# Mutating a nanobody against a bacterial DUF3168 protein

The nanobody studied here covered a patch of helices and neighboring loops on a bacterial DUF3168 domain-containing protein, where nonpolar side chains lie among charged ones. All structures and binding effects were model predictions, and experiments might show something different.

Target sequence: MSPQQELFSQFRVALEKAFPDRVYDGDLPPEDTPYPFIYIGNTQDSASYQVKGGFFGRVNITIHAWTNNIRARGDFSSLLFGIRRIAQSIDASPSYGWCMSGGDEDILPDDTTSEPLMHGLVNCEYKYWRK

Starting nanobody: QVKLQESGGGLVQPGESLTLSCAVSVRSFDGLALGWYRQAPGKQREMVASIFPERFIMYLDSVKGRFTVSRDNTKNTVKLQMNSLKPEDTAIYYCNALQLSSSRLGEYWGQGTQVTVSS

In silico complex, binder last:
């Protein structure tokens, strides 16, 4: 499978292990979905190189989270930190080796719903190489 | 490697309380995400409570307000205080650990402890 698809699948498995029944992808979950929940965003493969004996590239992925507990920013920050630790644990998929090479976190208000939410982002950059 | 041993299960009446305890043998306890799962006969295992190193806690919706998870980093234990127990809480309860501080998530399970709430 492509690097993006293999990384996405490893993320899905790891996040579901840590946050059972709270992880979504594709369409956003229904309005009655329990908070907090996690959404795996789109991936971008920014470069791929052929080198002697293999090739390497980079993939970016954004993990999203939402909470309705807007008075508990510290707890939500701890959730995002947990997601980042899980991201750092991803080092292999069937065809590729992976190394997280960068990332950041942000917390934004989300006023697009009937009640206020906090929207967290964990941006992850990986380098990959063929095994 | 991580080893987990549960204790504190038993038979109780509806409305009573139990405290489950899990002793964790590990080199570095502080980096673990710890949790409690349960499995009733004929049902799938479900997460009851989870506690991350930095104080993030999650509960199964049906136990919120009745159950409290806590961890003691000096004794390497995780506990589940179960109040207002109901017959539907009857299950084998398992301690779970996820090793977050390594280059791969390691997942470890205890052998389980039976909790029975008479109907």
């Amino acid at each position: 499978m492509s690097p993006q698809q293999e990384l996405f699948s490893q993320f899905r498995v790891a996040l579901e292990k840590a946050f059972p029944d709270r992880v979504y992808d594709g369409d956003l979950p229904p309005e009655d979905t329990p908070y907090p929940f996690i959404y795996i965003g789109n991936t971008q493969d920014s470069a791929s190189y052929q080198v002697k004996g293999g090739f390497f590239g980079r993939v970016n992925i954004t993990i999203h989270a939402w909470t309705n507990n807007i008075r508990a920013r510290g707890d939500f920050s701890s959730l995002l930190f947990g997601i980042r630790r899980i991201a750092q644990s991803i080092d292999a998929s069937p065809s590729y080796g992976w190394c997280m090479s960068g990332g950041d976190e942000d917390i934004l208000p989300d006023d697009t719903t009937s009640e206020p939410l906090m929207h967290g982002l964990v941006n992850c950059e990986y380098k990959y190489w063929r095994k | 490697q991580v080893k987990l041993q549960e204790s504190g299960g038993g038979l109780v009446q509806p409305g009573e309380s139990l405290t489950l305890s899990c002793a964790v043998s590990v080199r570095s306890f502080d980096g673990l995400a710890l949790g409690w799962y349960r499995q009733a006969p004929g049902k799938q295992r479900e997460m009851v409570a989870s506690i991350f190193p930095e104080r993030f806690i999650m509960y199964l919706d049906s136990v919120k307000g009745r159950f409290t998870v806590s961890r003691d980093n000096t004794k390497n234990t995780v506990k589940l205080q179960m109040n207002s127990l109901k017959p539907e809480d009857t299950a084998i309860y398992y301690c779970n650990a996820l090793q977050l501080s390594s280059s791969r998530l390691g997942e470890y399970w205890g052998q389980g402890t039976q909790v029975t709430v008479s109907s």

Residues are numbered sequentially along each chain, without an antibody numbering scheme. Every mutation was in the nanobody, and each mutant was built from and compared with the best design so far, initially the starting sequence.

## Mutant 1

F52->I + L100->P + L105->V altered two binding loops. F52 in CDR2 had rested on target F19 and G82, while L100 and L105 in CDR3 touched target R85 and A14, respectively. The mutant was strongly disfavored by the calculation and was dropped. No reliable pose emerged. Proline may have distorted CDR3, but no single mutation could be blamed.

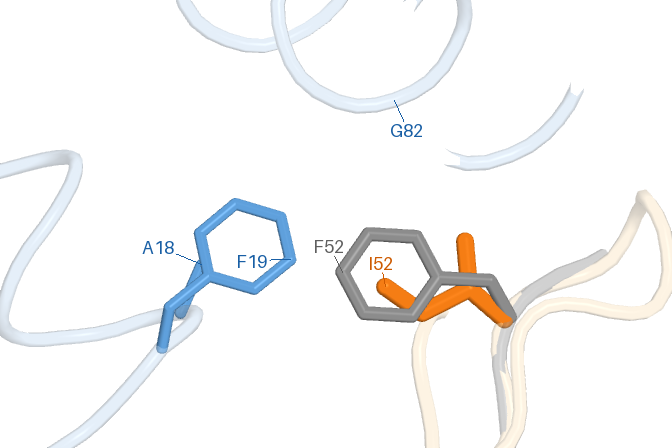
F52->I overlaid on the earlier pose near target A18, F19 and G82, with the old side chain gray, the new one orange and target residues blue. Dashes in these pictures mark polar contacts in a single prediction; the description keeps to bonds found in a majority of the models.

## Mutant 2

P53->E replaced a CDR2 proline that only grazed target R85. Predicted binding was greatly reduced, and the starting design stayed. The model could not place the mutant confidently. Although glutamate can pair with arginine, losing the rigid proline may have unsettled the loop in this sequence.

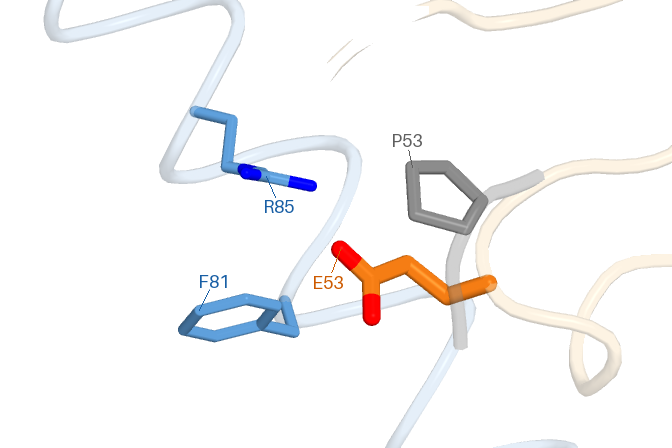
P53->E overlaid on the earlier pose near target F81 and R85.

## Mutant 3

F52->I + P53->E + R104->D combined both CDR2 mutations with a charge reversal in CDR3, where R104 had brushed target S89, D91 and A92. This mutant came out ahead in the prediction and became the best design so far.

I52 retained contact with target F19. E53 lay against target S78, F81 and R85, making a backbone hydrogen bond with S78 and a salt bridge with R85. D104 just reached target K17, and nanobody D30 also paired with target R85. Since P53->E had fared badly alone, its effect apparently depended on the accompanying mutations.

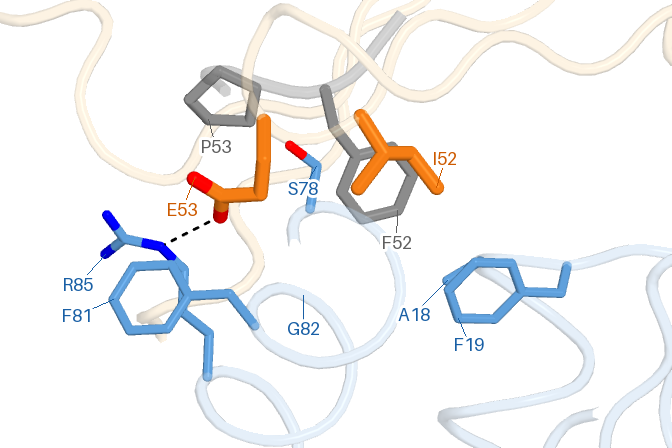
F52->I + P53->E with target A18, F19, S78, F81, G82 and R85.

## Mutant 4

G31->N added a side chain in CDR1, where glycine had scarcely met target R85. The modelled interaction got much weaker, and mutant 3 was retained. N31 hydrogen-bonded to target R85, but the salt bridge from nanobody D30 and the backbone hydrogen bond from nanobody E53 disappeared. The new bond may have come at the expense of existing ones.

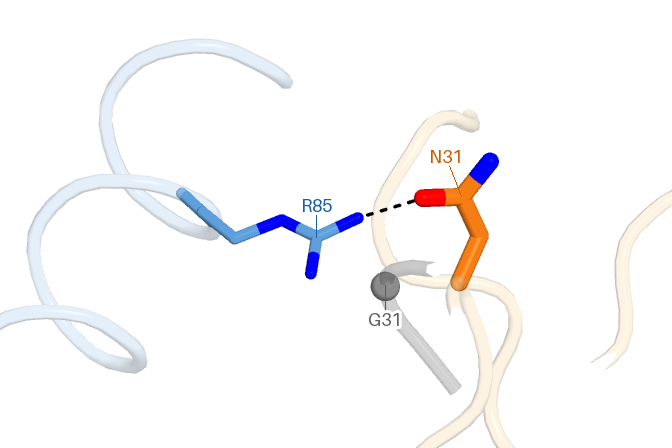
G31->N beside target R85.

## Mutant 5

F56->N removed a CDR2 ring that had lain against target P36, S78 and L79. The mutant was expected to be a far weaker binder and was discarded. It had no dependable pose, probably because a small polar amide could not replace a phenyl ring on this largely nonpolar surface.

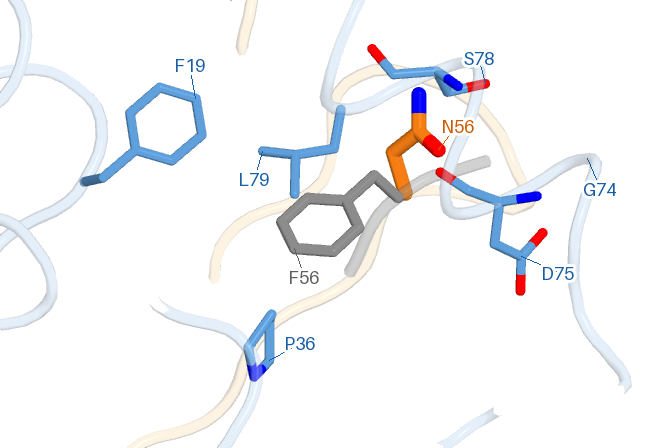
F56->N overlaid on the earlier pose among target F19, P36, G74, D75, S78 and L79.

## Mutant 6

G31->L put leucine in place of the glycine at the edge of target R85. Predicted binding was greatly improved, making this the best design so far.

L31 itself made no lasting target contact. However, nanobody L32 now packed against target G82 and I86, and framework Y37 regained a contact with target P20 that mutant 3 had lost. The salt bridge from nanobody D30 vanished, as in mutant 4, so its loss alone could not explain that result. Leucine probably acted indirectly, by repositioning CDR1.

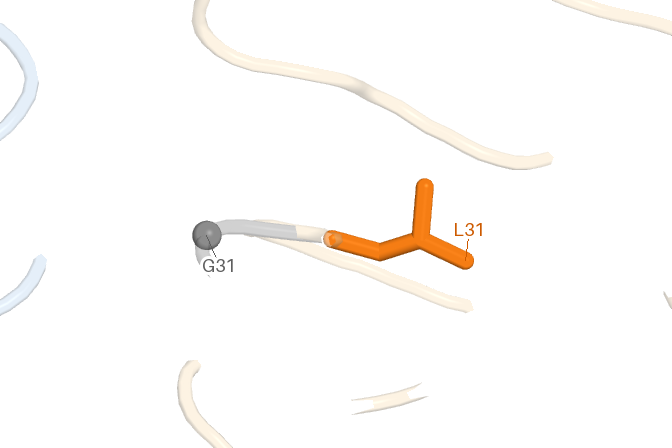
G31->L, with the old nanobody overlaid on the new pose.

## Mutant 7

S103->T added a methyl group to a CDR3 serine that hydrogen-bonded with target S89 and D91 and touched target I90 and A92. Predicted binding was essentially unchanged, so mutant 6 stayed. T103 packed less but kept the backbone bond to target S89 and a bond to D91, suggesting that either small hydroxyl residue could serve.

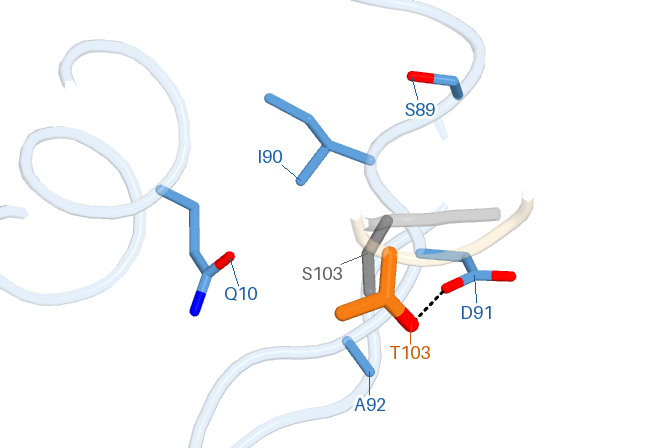
S103->T with target Q10, S89, I90, D91 and A92.

## Mutant 8

Y59->D + L100->R + D104->S changed three contacts. Y59 in CDR2 had made a backbone hydrogen bond with target R22, L100 had packed against target R85 and I86, and D104 had by now formed a salt bridge with target K17. The mutant came out behind in the prediction and was set aside.

R100 brought positive charge close to target R85, while D59 and S104 hardly touched the target. Repulsion and the lost bonds could each have contributed.

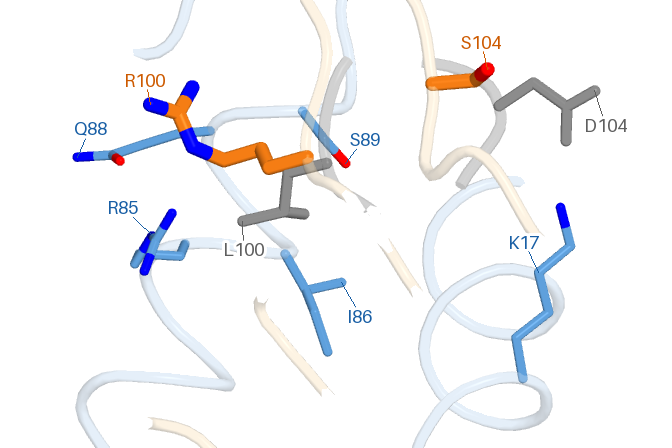
L100->R + D104->S with target K17, R85, I86, Q88 and S89.

## Mutant 9

L32->M + Y59->R + L98->F replaced the residues touching target G82 and I86 (L32), target R22 (Y59), and target K17 and A18 (L98, in CDR3). The calculation heavily disfavored the combination, which was abandoned. No convincing pose was found. Arginine near target R22 or disturbed nonpolar packing might have been responsible.

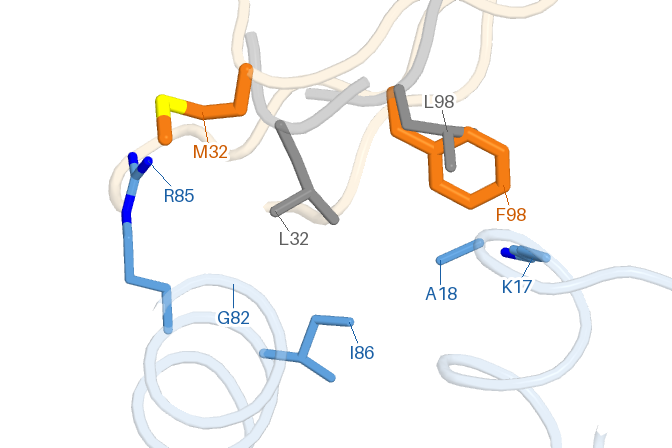
L98->F + L32->M overlaid on the earlier pose near target K17, A18, G82, R85 and I86.

## Mutant 10

L98->F + L100->V + L105->H exchanged three CDR3 leucines. L98 had touched target K17 and A18, L100 target R85 and I86, and L105 target K17. The modelled interaction stayed about as strong, and mutant 6 remained in place.

F98 kept both contacts, V100 kept target I86, and H105 hydrogen-bonded to target S89. Nanobody D104 lost its salt bridge while D30 regained one, so gains and losses may have balanced.

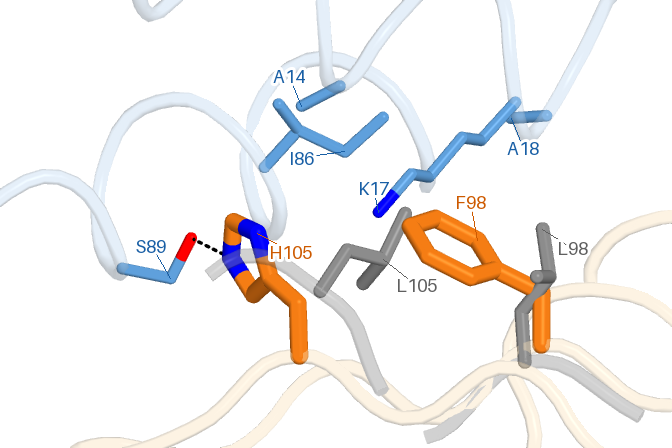
L98->F + L105->H with target A14, K17, A18, I86 and S89.

## Mutant 11

E53->M removed the charge from a residue that lay along target S78, F81, G82 and R85 and formed a salt bridge with R85. The mutant came out level in the prediction and was not adopted. M53 still covered target S78, F81 and G82, suggesting that packing here could do without the salt bridge.

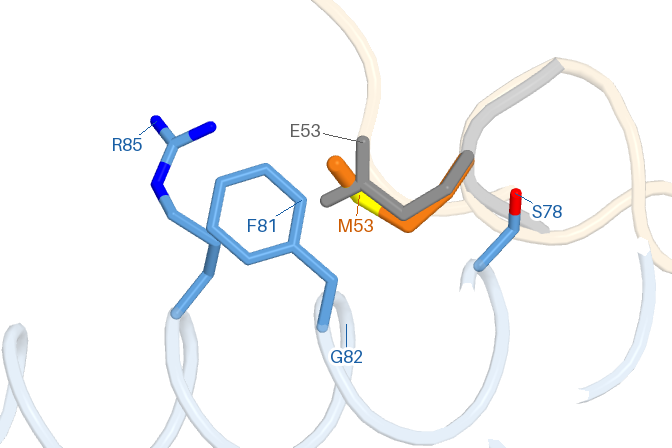
E53->M with target S78, F81, G82 and R85.

## Mutant 12

R55->F replaced a CDR2 arginine that formed a salt bridge with target D75. Predicted binding was reduced, so the arginine was kept. F55 only skimmed target D75 and S78. An uncharged ring was probably a poor partner for the acidic side chain.

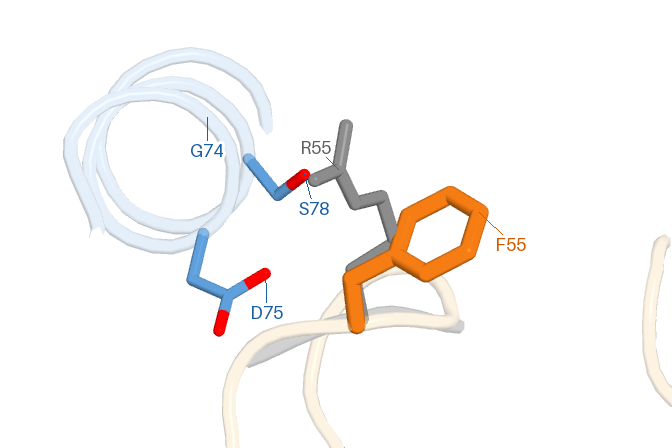
R55->F with target G74, D75 and S78.

## Mutant 13

R55->G + F56->L + M58->Q altered a stretch of CDR2. R55 had paired with target D75, F56 had covered target P36, D75, F76 and L79, and M58 had touched target F19 and P36. The mutant fell far behind in the prediction and was dropped. Its pose was uncertain, plausibly because a charge pair and nonpolar bulk were removed together.

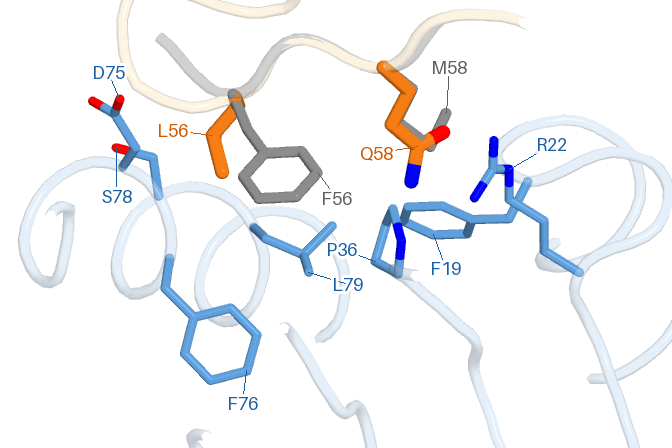
F56->L + M58->Q overlaid on the earlier pose near target F19, R22, P36, D75, F76, S78 and L79.

## Mutant 14

L105->F enlarged a residue that packed against target K17 and made a backbone hydrogen bond with it. The calculation showed no clear preference, leaving mutant 6 in place. F105 reached target A14, K17 and I86, but the hydrogen bond and nanobody D104's salt bridge were lost, perhaps cancelling the wider packing.

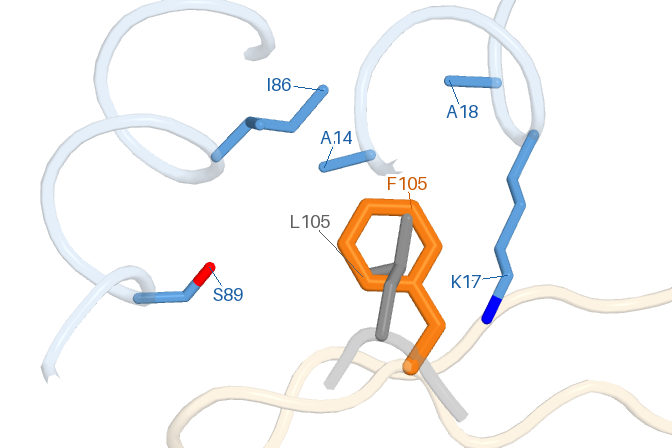
L105->F with target A14, K17, A18, I86 and S89.

## Mutant 15

L105->V shortened the same leucine beside target K17. The mutant was expected to be a stronger binder and became the best design so far.

V105 kept the packing and backbone bond with target K17 and added target A14. Nanobody D104 held its salt bridge, and nanobody S102 gained a hydrogen bond to target D91. The compact side chain may have let CDR3 settle more closely. This mutation had also been in mutant 1, showing how a combination can hide a useful change.

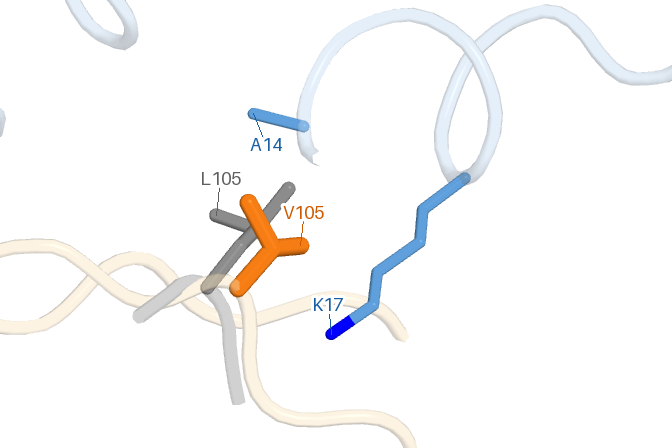
L105->V with target A14 and K17.

## Mutant 16

D30->N + E53->M + E107->S removed three negative charges. D30 in CDR1 had grazed target R85, E53 had formed a salt bridge with it, and E107 in CDR3 had leaned on target K17. The modelled interaction got far weaker, so mutant 15 was retained.

N30 remained marginal, M53 packed on target F81, G82 and R85, and S107 lost steady contact. Since E53->M alone had been tolerated earlier, the combined loss of charge near basic target residues was a plausible cause.

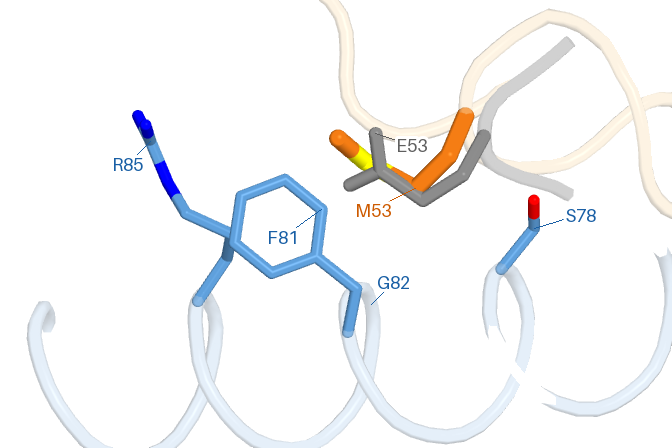
E53->M with target S78, F81, G82 and R85.

## Mutant 17

Y59->F removed the hydroxyl from the tyrosine that hydrogen-bonded with target R22. Predicted binding was about the same, and the mutation was not carried forward. F59 preserved the bond, as expected for one made through the backbone.

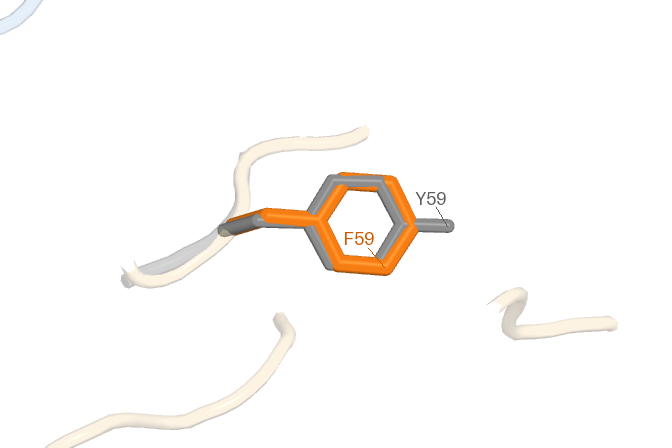
Y59->F in close-up, with no target residue near enough to be drawn.

## What this target wants from a binder

The best design overall was mutant 15, carrying G31->L + F52->I + P53->E + R104->D + L105->V. It had a confident modelled interface and was expected to be a much stronger binder than the starting nanobody.

Final nanobody: QVKLQESGGGLVQPGESLTLSCAVSVRSFDLLALGWYRQAPGKQREMVASIIEERFIMYLDSVKGRFTVSRDNTKNTVKLQMNSLKPEDTAIYYCNALQLSSSDVGEYWGQGTQVTVSS

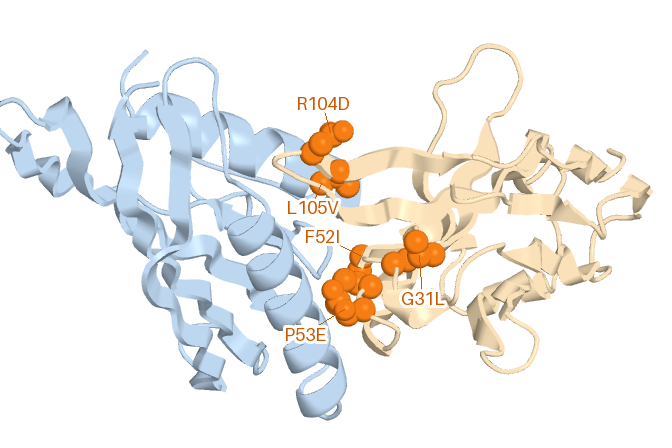
The whole final complex, with the target pale blue, the nanobody pale orange and side chains differing from the start as orange spheres.

The predictions favored a nonpolar center, with nanobody F56 on target P36, F76 and L79, I52 and M58 on target F19, and L32 and L100 on target I86. Leucine at nanobody position 31 appeared to support this packing indirectly. At position 105, valine was preferred to leucine against target A14 and K17.

Around this center, the predictions favored complementary polar groups: nanobody R55 opposite target D75, a small hydroxyl residue at 103 beside target S89 and D91, and acidic residues near target K17 and R85, although no salt bridge from an acidic residue was shown to be essential alone. They argued against asparagine at nanobody position 31 or 56, phenylalanine at 55, and P53->E on its own in the starting sequence. On the less certain evidence of combined mutations, they also disfavored placing arginine near target R22 or R85, or removing several acidic residues at once.